Client: The target is a bacterial HTH iclR-type domain-containing protein: MPLLDQKKNKSFLLVLNQLKQIDPEFPIQYAICLAEIAECEGCSLTDLSEKTGLALSTVSRIVGALSNYRQKGEAYGLVDMRVSETERRKKELFLTEKGLHTLTKILSSFE

The starting nanobody, numbered sequentially along the chain, is: QVQLQESGGGLVQPGGSLRLSCAASGTSSNSYILGWYRQAPGKERELVASITKGGTTVYAESVEGRFTISRDNVKNTLYLQMNSLKPEDTAMYYCRDFFTRSWGQGTQVTVSS

A model of the two together, with the target as the first chain:
């Protein structure tokens, strides 16, 4: 068995604590969607569904919570969903300034 | 594999301006989030600014209004325009690709009268 790398394990703990700063009960699937959106700004909900393997209805609910709507508690405001200027039915996903700030802090925990 | 090369540092008087550049080589499309960090002697590296491929930006409070981060996605080049420089801005400035976790070698900025 490989020896535990205490420095890497400490980085892992820092990442987990940063997620807890968003919400003590921040769901793993929300963190996954946030990271996927960061790698593909401009992607649609359908694209996110394919990337995550989650049903479109599930992704839509998660993106709502990450942006401006959550059934319980306050919406997180980390993602912005914009209607495409050229394809009116297409909604494109972007990080907000708060989303970028949050993700930058999380990613900074990796050395 | 991504290689990062900073340039544009130097010695400048308080109130002056500098423009830093960071050229990324070895990829044309993988730099989703880029940023500038700085490290003064005896201090930890601190985030100065970051920018997404889509153009969303974040700045440290200490530089907001004075520094502007930008990027050229075609040239895969990151910029930092630094205006109204102060002695406390003196540091080694590093470019970072957050997803590859790559760092450049740094460029020194010294603000001194």
């Amino acid at each position: 068995m490989p020896l535990l790398d205490q420095k890497k394990n400490k980085s892992f703990l820092l990442v987990l604590n940063q997620l807890k700063q968003i919400d003590p009960e921040f769901p793993i699937q929300y963190a996954i969607c946030l990271a996927e959106i960061a790698e593909c700004e401009g992607c649609s909900l359908t694209d996110l569904s394919e990337k995550t393997g989650l049903a479109l209805s599930t992704v839509s609910r998660i993106v709502g919570a990450l942006s401006n709507y959550r059934q319980k508690g306050e919406a997180y405001g980390l993602v912005d969903m914009r209607v495409s200027e050229t394809e009116r039915r297409k909604k494109e996903l972007f990080l907000t300034e708060k989303g970028l700030h949050t993700l930058t802090k999380i990613l900074s925990s990796f050395e | 594999q991504v290689q990062l090369q900073e340039s544009g540092g130097g010695l400048v008087q308080p109130g002056g301006s500098l423009r830093l550049s960071c050229a990324a080589s070895g990829t044309s499309s993988n730099s989703y989030i880029l940023g500038w960090y700085r490290q003064a002697p005896g201090k930890e590296r601190e985030l100065v600014a970051s920018i997404t491929k889509g153009g969303t930006t974040v700045y440290a409070e200490s530089v907001e209004g004075r520094f502007t981060i930008s990027r050229d996605n075609v040239k895969n080049t990151l910029y930092l325009q630094m205006n109204s420089l102060k002695p406390e801005d003196t540091a080694m400035y590093y470019c970072r690709d957050f997803f590859t976790r790559s760092w450049g070698q740094g460029t020194q900025v010294t603000v001194s009268s």

Consultant: The structures and binding effects, however plausible, are all computed rather than measured.

Client: The first trial puts leucine in place of the binder's Ile33, which rests on the target's Leu100 and Leu103, and asparagine in place of Arg96, which hydrogen-bonds to the target's Phe110 backbone. How do you rate it?

Consultant: Very harmful, the predictions say. No reliable bound structure emerges. Either mutation could be responsible, by disturbing a hydrophobic fit or by shortening a hydrogen-bonding side chain.

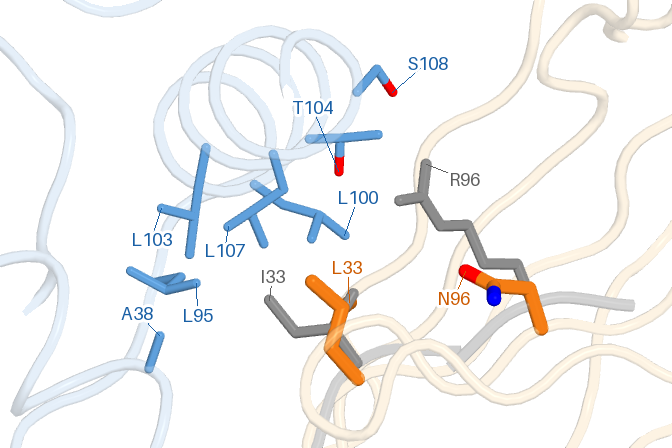
Leucine at 33 and asparagine at 96 near the target's Leu100 and Leu103, with old side chains gray, new ones orange and target residues blue. These views use one predicted model apiece and draw its polar contacts as dashes; the text goes by what most predictions agree on, which may be fewer bonds.

Client: Would lysine in place of both Tyr32 and Phe99 strengthen the grip? Both touch the target's Glu39, and Phe99 also meets its Ala38 and Leu107.

Consultant: No, the predicted grip is far weaker, with no dependable pose. Despite the nearby glutamate, this patch may need nonpolar contact more than positive charge.

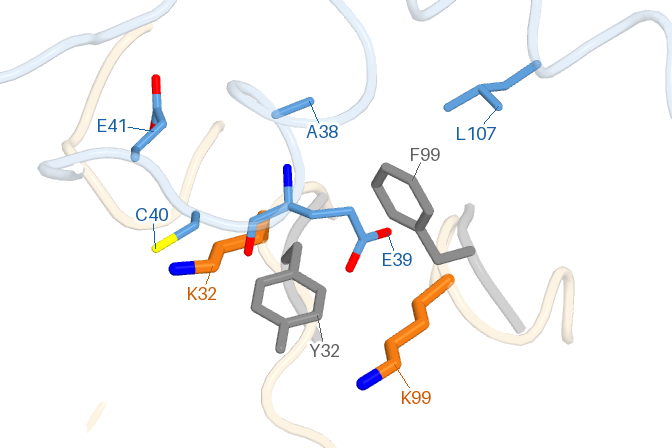
Lysines at 32 and 99 beside the target's Ala38, Glu39 and Leu107.

Client: Is binding better or worse with leucine in place of Ile51 and valine in place of Thr52? In CDR2, Ile51 grazes the target's Leu100, while Thr52 contacts it and hydrogen-bonds to Glu41.

Consultant: Much worse, by prediction, and the binder's placement becomes uncertain. Valine lacks threonine's hydroxyl, so losing that bond is a plausible cause, though the mutations are not separated.

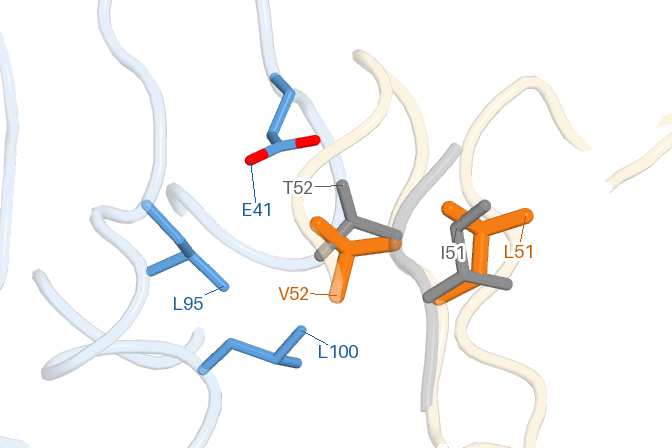
Leucine at 51 and valine at 52, laid onto the earlier pose, near the target's Glu41 and Leu100.

Client: Thr56 hydrogen-bonds to the target's Leu95 backbone and touches Thr96, Glu97 and Leu100. Does glutamate in place of Thr56 outperform the working design?

Consultant: No, it is predicted to underperform badly, without a convincing complex. Glutamate probably forfeits the bond and brings negative charge close to the target's Glu97.

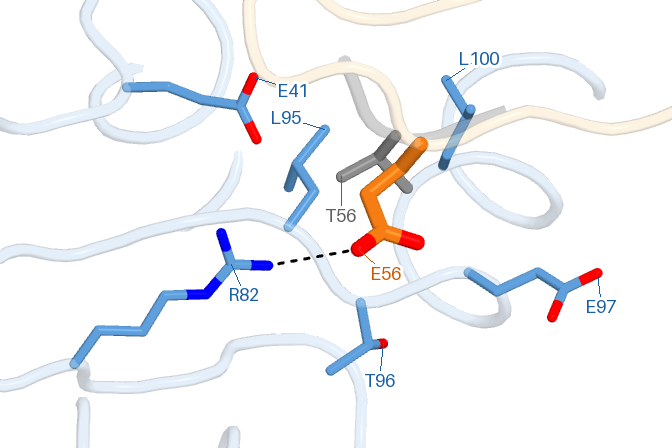
Glutamate at 56 near the target's Leu95, Thr96, Glu97 and Leu100.

Client: I can only fund improvements. Does alanine in place of Ile33 qualify, together with arginine in place of Ser50, which hydrogen-bonds to the target's Thr104?

Consultant: It doesn't; predicted binding falls steeply, and no pose is trustworthy. Alanine may leave a gap over the target's leucines, or arginine may crowd the helix.

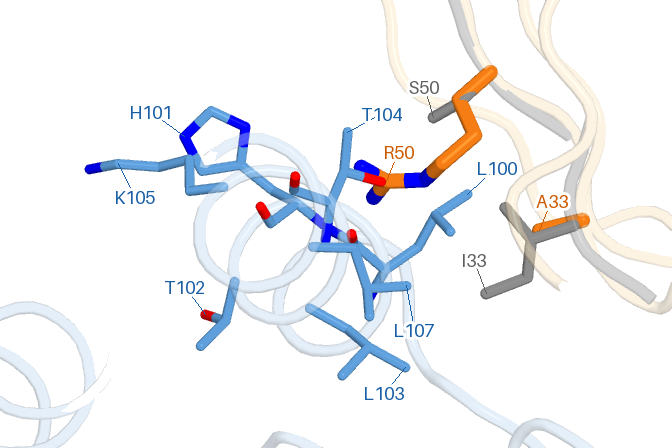
Alanine at 33 and arginine at 50, laid onto the earlier pose, by the target's Leu100, Leu103 and Thr104.

Client: What do you expect from valine in place of Ile33, with glutamate in place of Gly55, which only brushes the target's Glu41?

Consultant: Likely impaired binding, again without a settled pose. Valine offers less hydrophobic surface, and the new glutamate could repel the target's Glu41.

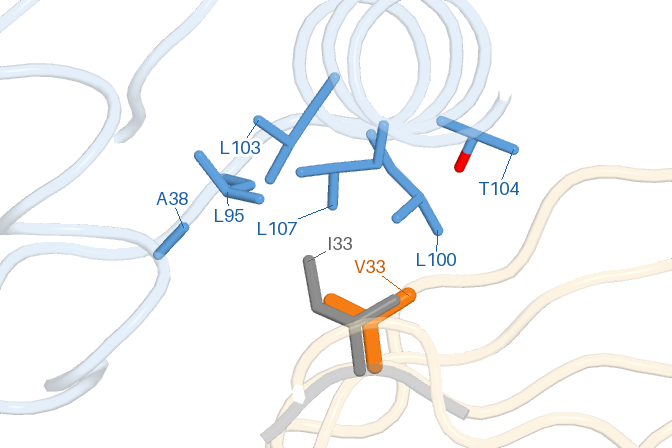
Valine at 33 facing the target's Leu100 and Leu103.

Client: Rate leucine in place of Ile33 alone, against those same two target leucines.

Consultant: Most likely very harmful. No credible complex is predicted, so this mutation is damaging even without the one at 96. Leucine matches isoleucine in size but branches differently, which suggests that shape matters here.

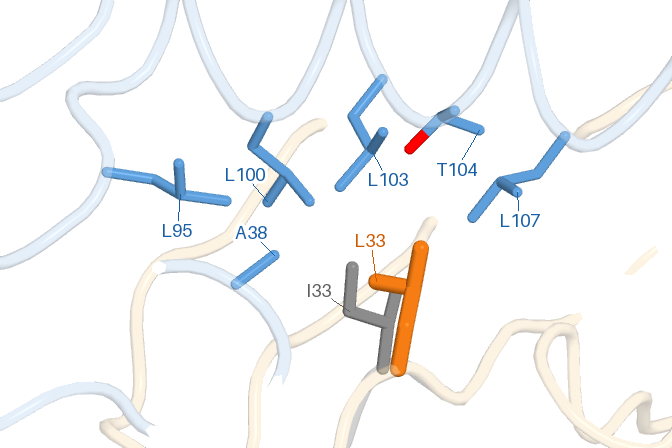
Leucine at 33 among the target's Leu100, Leu103 and Leu107.

Client: Would serine in place of Thr52 tighten the grip? The threonine both bonds to and leans on the target's Glu41, and touches Leu100.

Consultant: Yes, the predicted gain is large, and this becomes the working design. Serine keeps the Glu41 bond and the Leu100 contact. The binder's Lys53 adds a backbone hydrogen bond to Glu41 and Tyr32 reaches the target's Ala38, although Phe99 lets go of Glu39 and Leu107. Dropping the methyl group while keeping the hydroxyl may let CDR2 settle better.

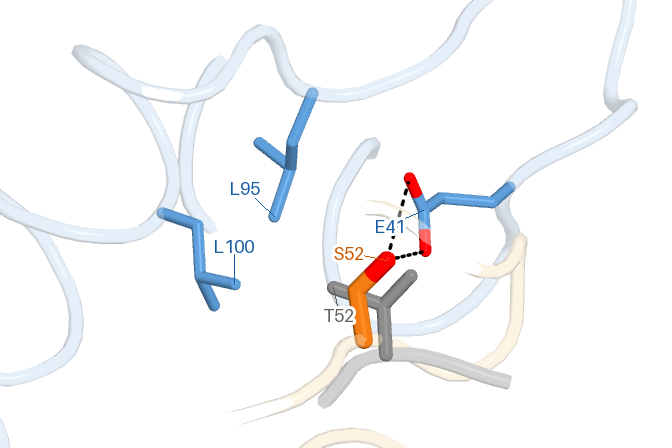
Serine at 52 beside the target's Glu41 and Leu100.

Client: In CDR3, Phe98 lies against the target's Thr104 and Leu107. Is proline in place of Phe98 better or worse?

Consultant: Worse, most likely. Proline touches only Leu107. The binder's Arg96 gains contact with the target's Glu111 but loses its bond to Phe110, which Arg101 also leaves. Proline's constrained backbone may reshape the loop.

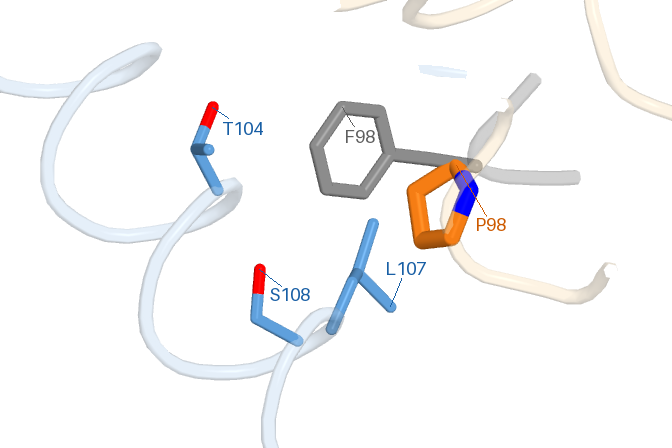
Proline at 98 near the target's Thr104 and Leu107.

Client: Take asparagine in place of Tyr32, now touching the target's Ala38 and Glu39, and leucine in place of Phe98. Does that beat the working design?

Consultant: Yes, it is predicted to outperform, and both mutations carry forward. Asn32 touches only Glu39, Leu98 keeps the contacts with Thr104 and Leu107, and the binder's Phe99 now meets Ala38, Glu39 and Leu107 together. Smaller neighbors may give Phe99 room, but neither mutation can be credited alone.

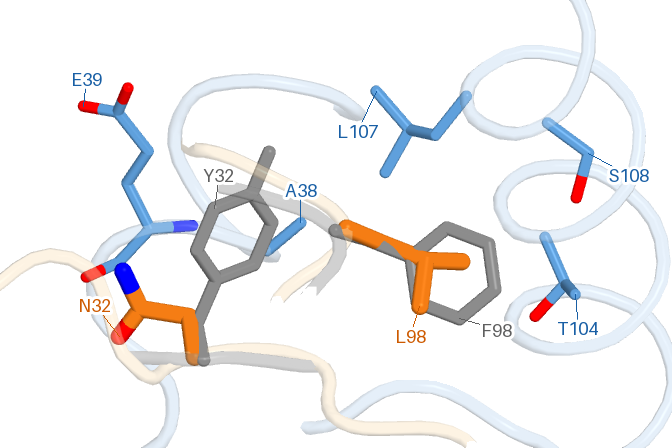
Asparagine at 32 and leucine at 98 by the target's Glu39, Thr104 and Leu107.

Client: At those same contacts, do histidine in place of Asn32 and threonine in place of Leu98 earn a spot in my budget?

Consultant: They don't; computed binding drops sharply, leaving no reliable pose. Threonine may be too short and polar to cover the target's Leu107, though histidine could also be responsible.

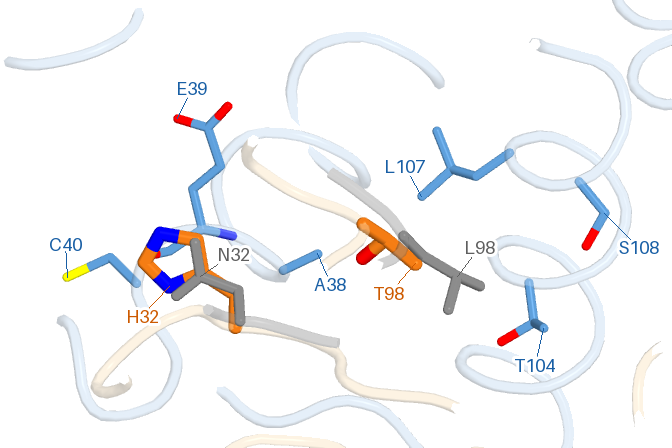
Histidine at 32 and threonine at 98 near the target's Glu39, Thr104 and Leu107.

Client: Give me the expected outcome of histidine in place of Phe99, which spans the target's Ala38, Glu39 and Leu107.

Consultant: Likely impaired relative to the working design. Histidine retains Ala38 and Glu39 but loses Leu107. The binder's Asn32 gains hydrogen bonds to the backbones of Ala38 and Glu39, apparently not enough to offset a more polar ring.

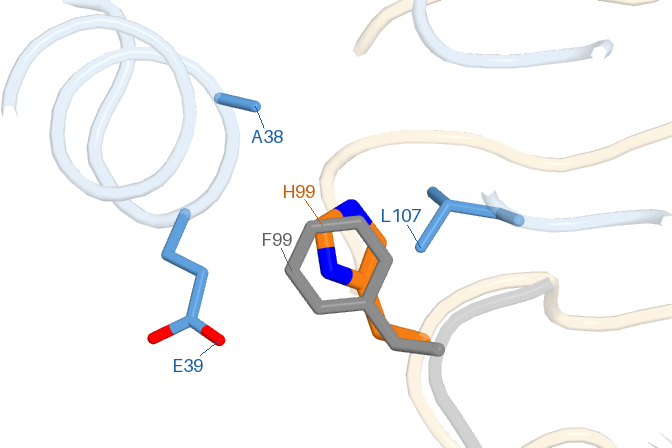
Histidine at 99 beside the target's Ala38, Glu39 and Leu107.

Client: How do you rate isoleucine in place of Phe99, at that same patch?

Consultant: Neutral, most likely, so phenylalanine stays. Isoleucine touches only the target's Glu39, whose backbone gains a bond from the binder's Asn32. Since it too loses Leu107, hydrophobic character may matter more here than that particular contact.

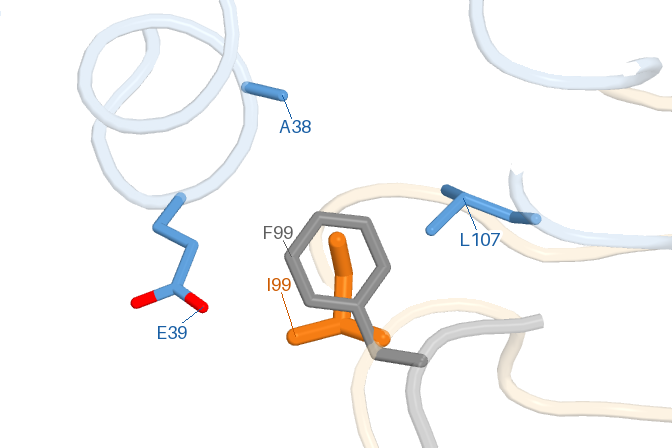
Isoleucine at 99 near the target's Ala38, Glu39 and Leu107.

Client: Would aspartate in place of Asn32, next to the target's Glu39, and methionine in place of Leu98, on Thr104 and Leu107, strengthen the hold?

Consultant: No, the modelled hold is much weaker. Both positions keep the same partners, so the contacts don't explain it. Repulsion between aspartate and Glu39 is one possibility, methionine's flexibility another.

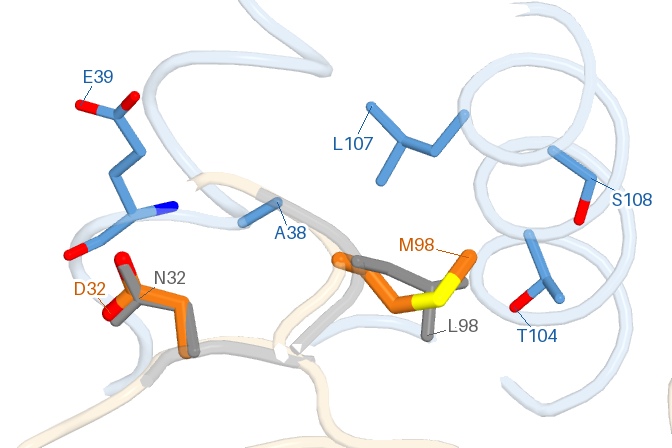
Aspartate at 32 and methionine at 98 by the target's Glu39, Thr104 and Leu107.

Client: Lys53 and Gly54 each make a backbone hydrogen bond to the target's Glu41. Is binding better or worse with arginine in place of Lys53 and alanine in place of Gly54?

Consultant: Better, most likely, and the pair joins the working design. Both bonds persist, and alanine's methyl group nestles against the target's Glu41 and Phe94. That packing may help, though arginine's share is unknown.

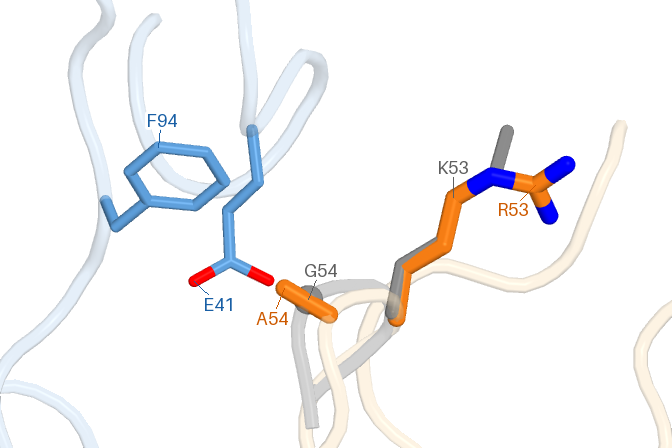
Arginine at 53 and alanine at 54 beside the target's Glu41 and Phe94.

Client: Ser50 bonds to the target's Thr104, and Leu98 touches Thr104 and Leu107. Does methionine in place of Ser50, with tyrosine in place of Leu98, outperform the working design?

Consultant: No, it is predicted to fall far short. Methionine touches Leu100 and Thr104 without the hydrogen bond, while tyrosine keeps leucine's partners. The binder's Leu47 leaves Thr104 and Arg96 loses its bond to Phe110, though Asn32 gains bonds to the Ala38 and Glu39 backbones. The added bulk may shift the binder along the helix.

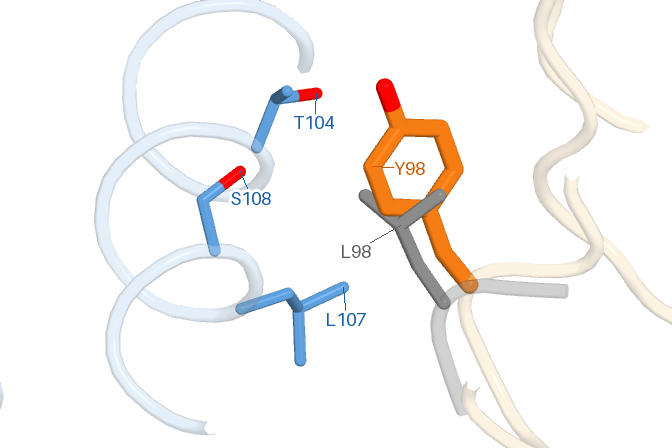
Tyrosine at 98 against the target's Thr104 and Leu107.

Client: With Arg53 and Ala54 present, is isoleucine in place of Phe99 worth funding? The ring still spans the target's Ala38, Glu39 and Leu107.

Consultant: It isn't; predicted binding is flat, and phenylalanine remains. Isoleucine again touches only Glu39. The binder's Asn32 bonds to that residue's backbone, while Ala54 stops leaning on Glu41. The gains and losses seem to cancel.

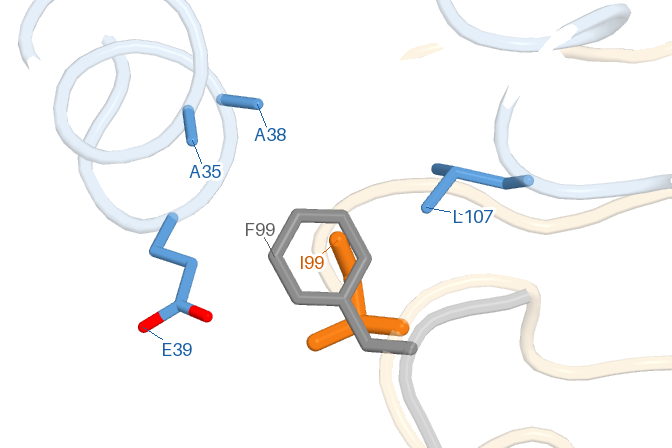
Isoleucine at 99 near the target's Ala35, Ala38, Glu39 and Leu107.

Client: Which design comes out best overall?

Consultant: The one carrying Asn32, Ser52, Arg53, Ala54 and Leu98. It has a confidently modelled interface and is predicted to bind far better than the start: QVQLQESGGGLVQPGGSLRLSCAASGTSSNSNILGWYRQAPGKERELVASISRAGTTVYAESVEGRFTISRDNVKNTLYLQMNSLKPEDTAMYYCRDLFTRSWGQGTQVTVSS

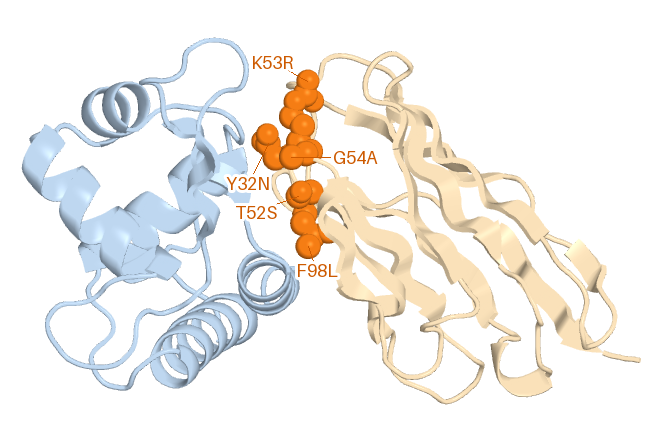
The final complex, with the target pale blue, the binder pale orange and the mutated side chains as orange spheres.

Client: What does this target want from a binder?

Consultant: The predictions favor hydrophobic cover for its Leu100, Leu103 and Leu107, supplied by the binder's Ile33, Val58, Leu98 and Phe99. Isoleucine's shape suits 33, whereas 99 accepts phenylalanine or isoleucine.

Around that core they favor short hydrogen-bonding side chains: Ser52 for the target's Glu41, Thr56 for its Leu95 backbone and Ser50 for its Thr104. The binder's backbone at 53 and 54 also holds Glu41, with Ala54 fitting against Phe94. Tyr37 bonds to the target's Ser108 and Arg96 to its Phe110 backbone, though neither is tested alone.

They disfavor leucine at 33, glutamate at 56, proline at 98 and histidine at 99. On the weaker evidence of paired mutations, they also argue against bulk at 50, losing the hydroxyl at 52, lysines at 32 and 99, and acidic side chains beside the target's Glu39 and Glu41.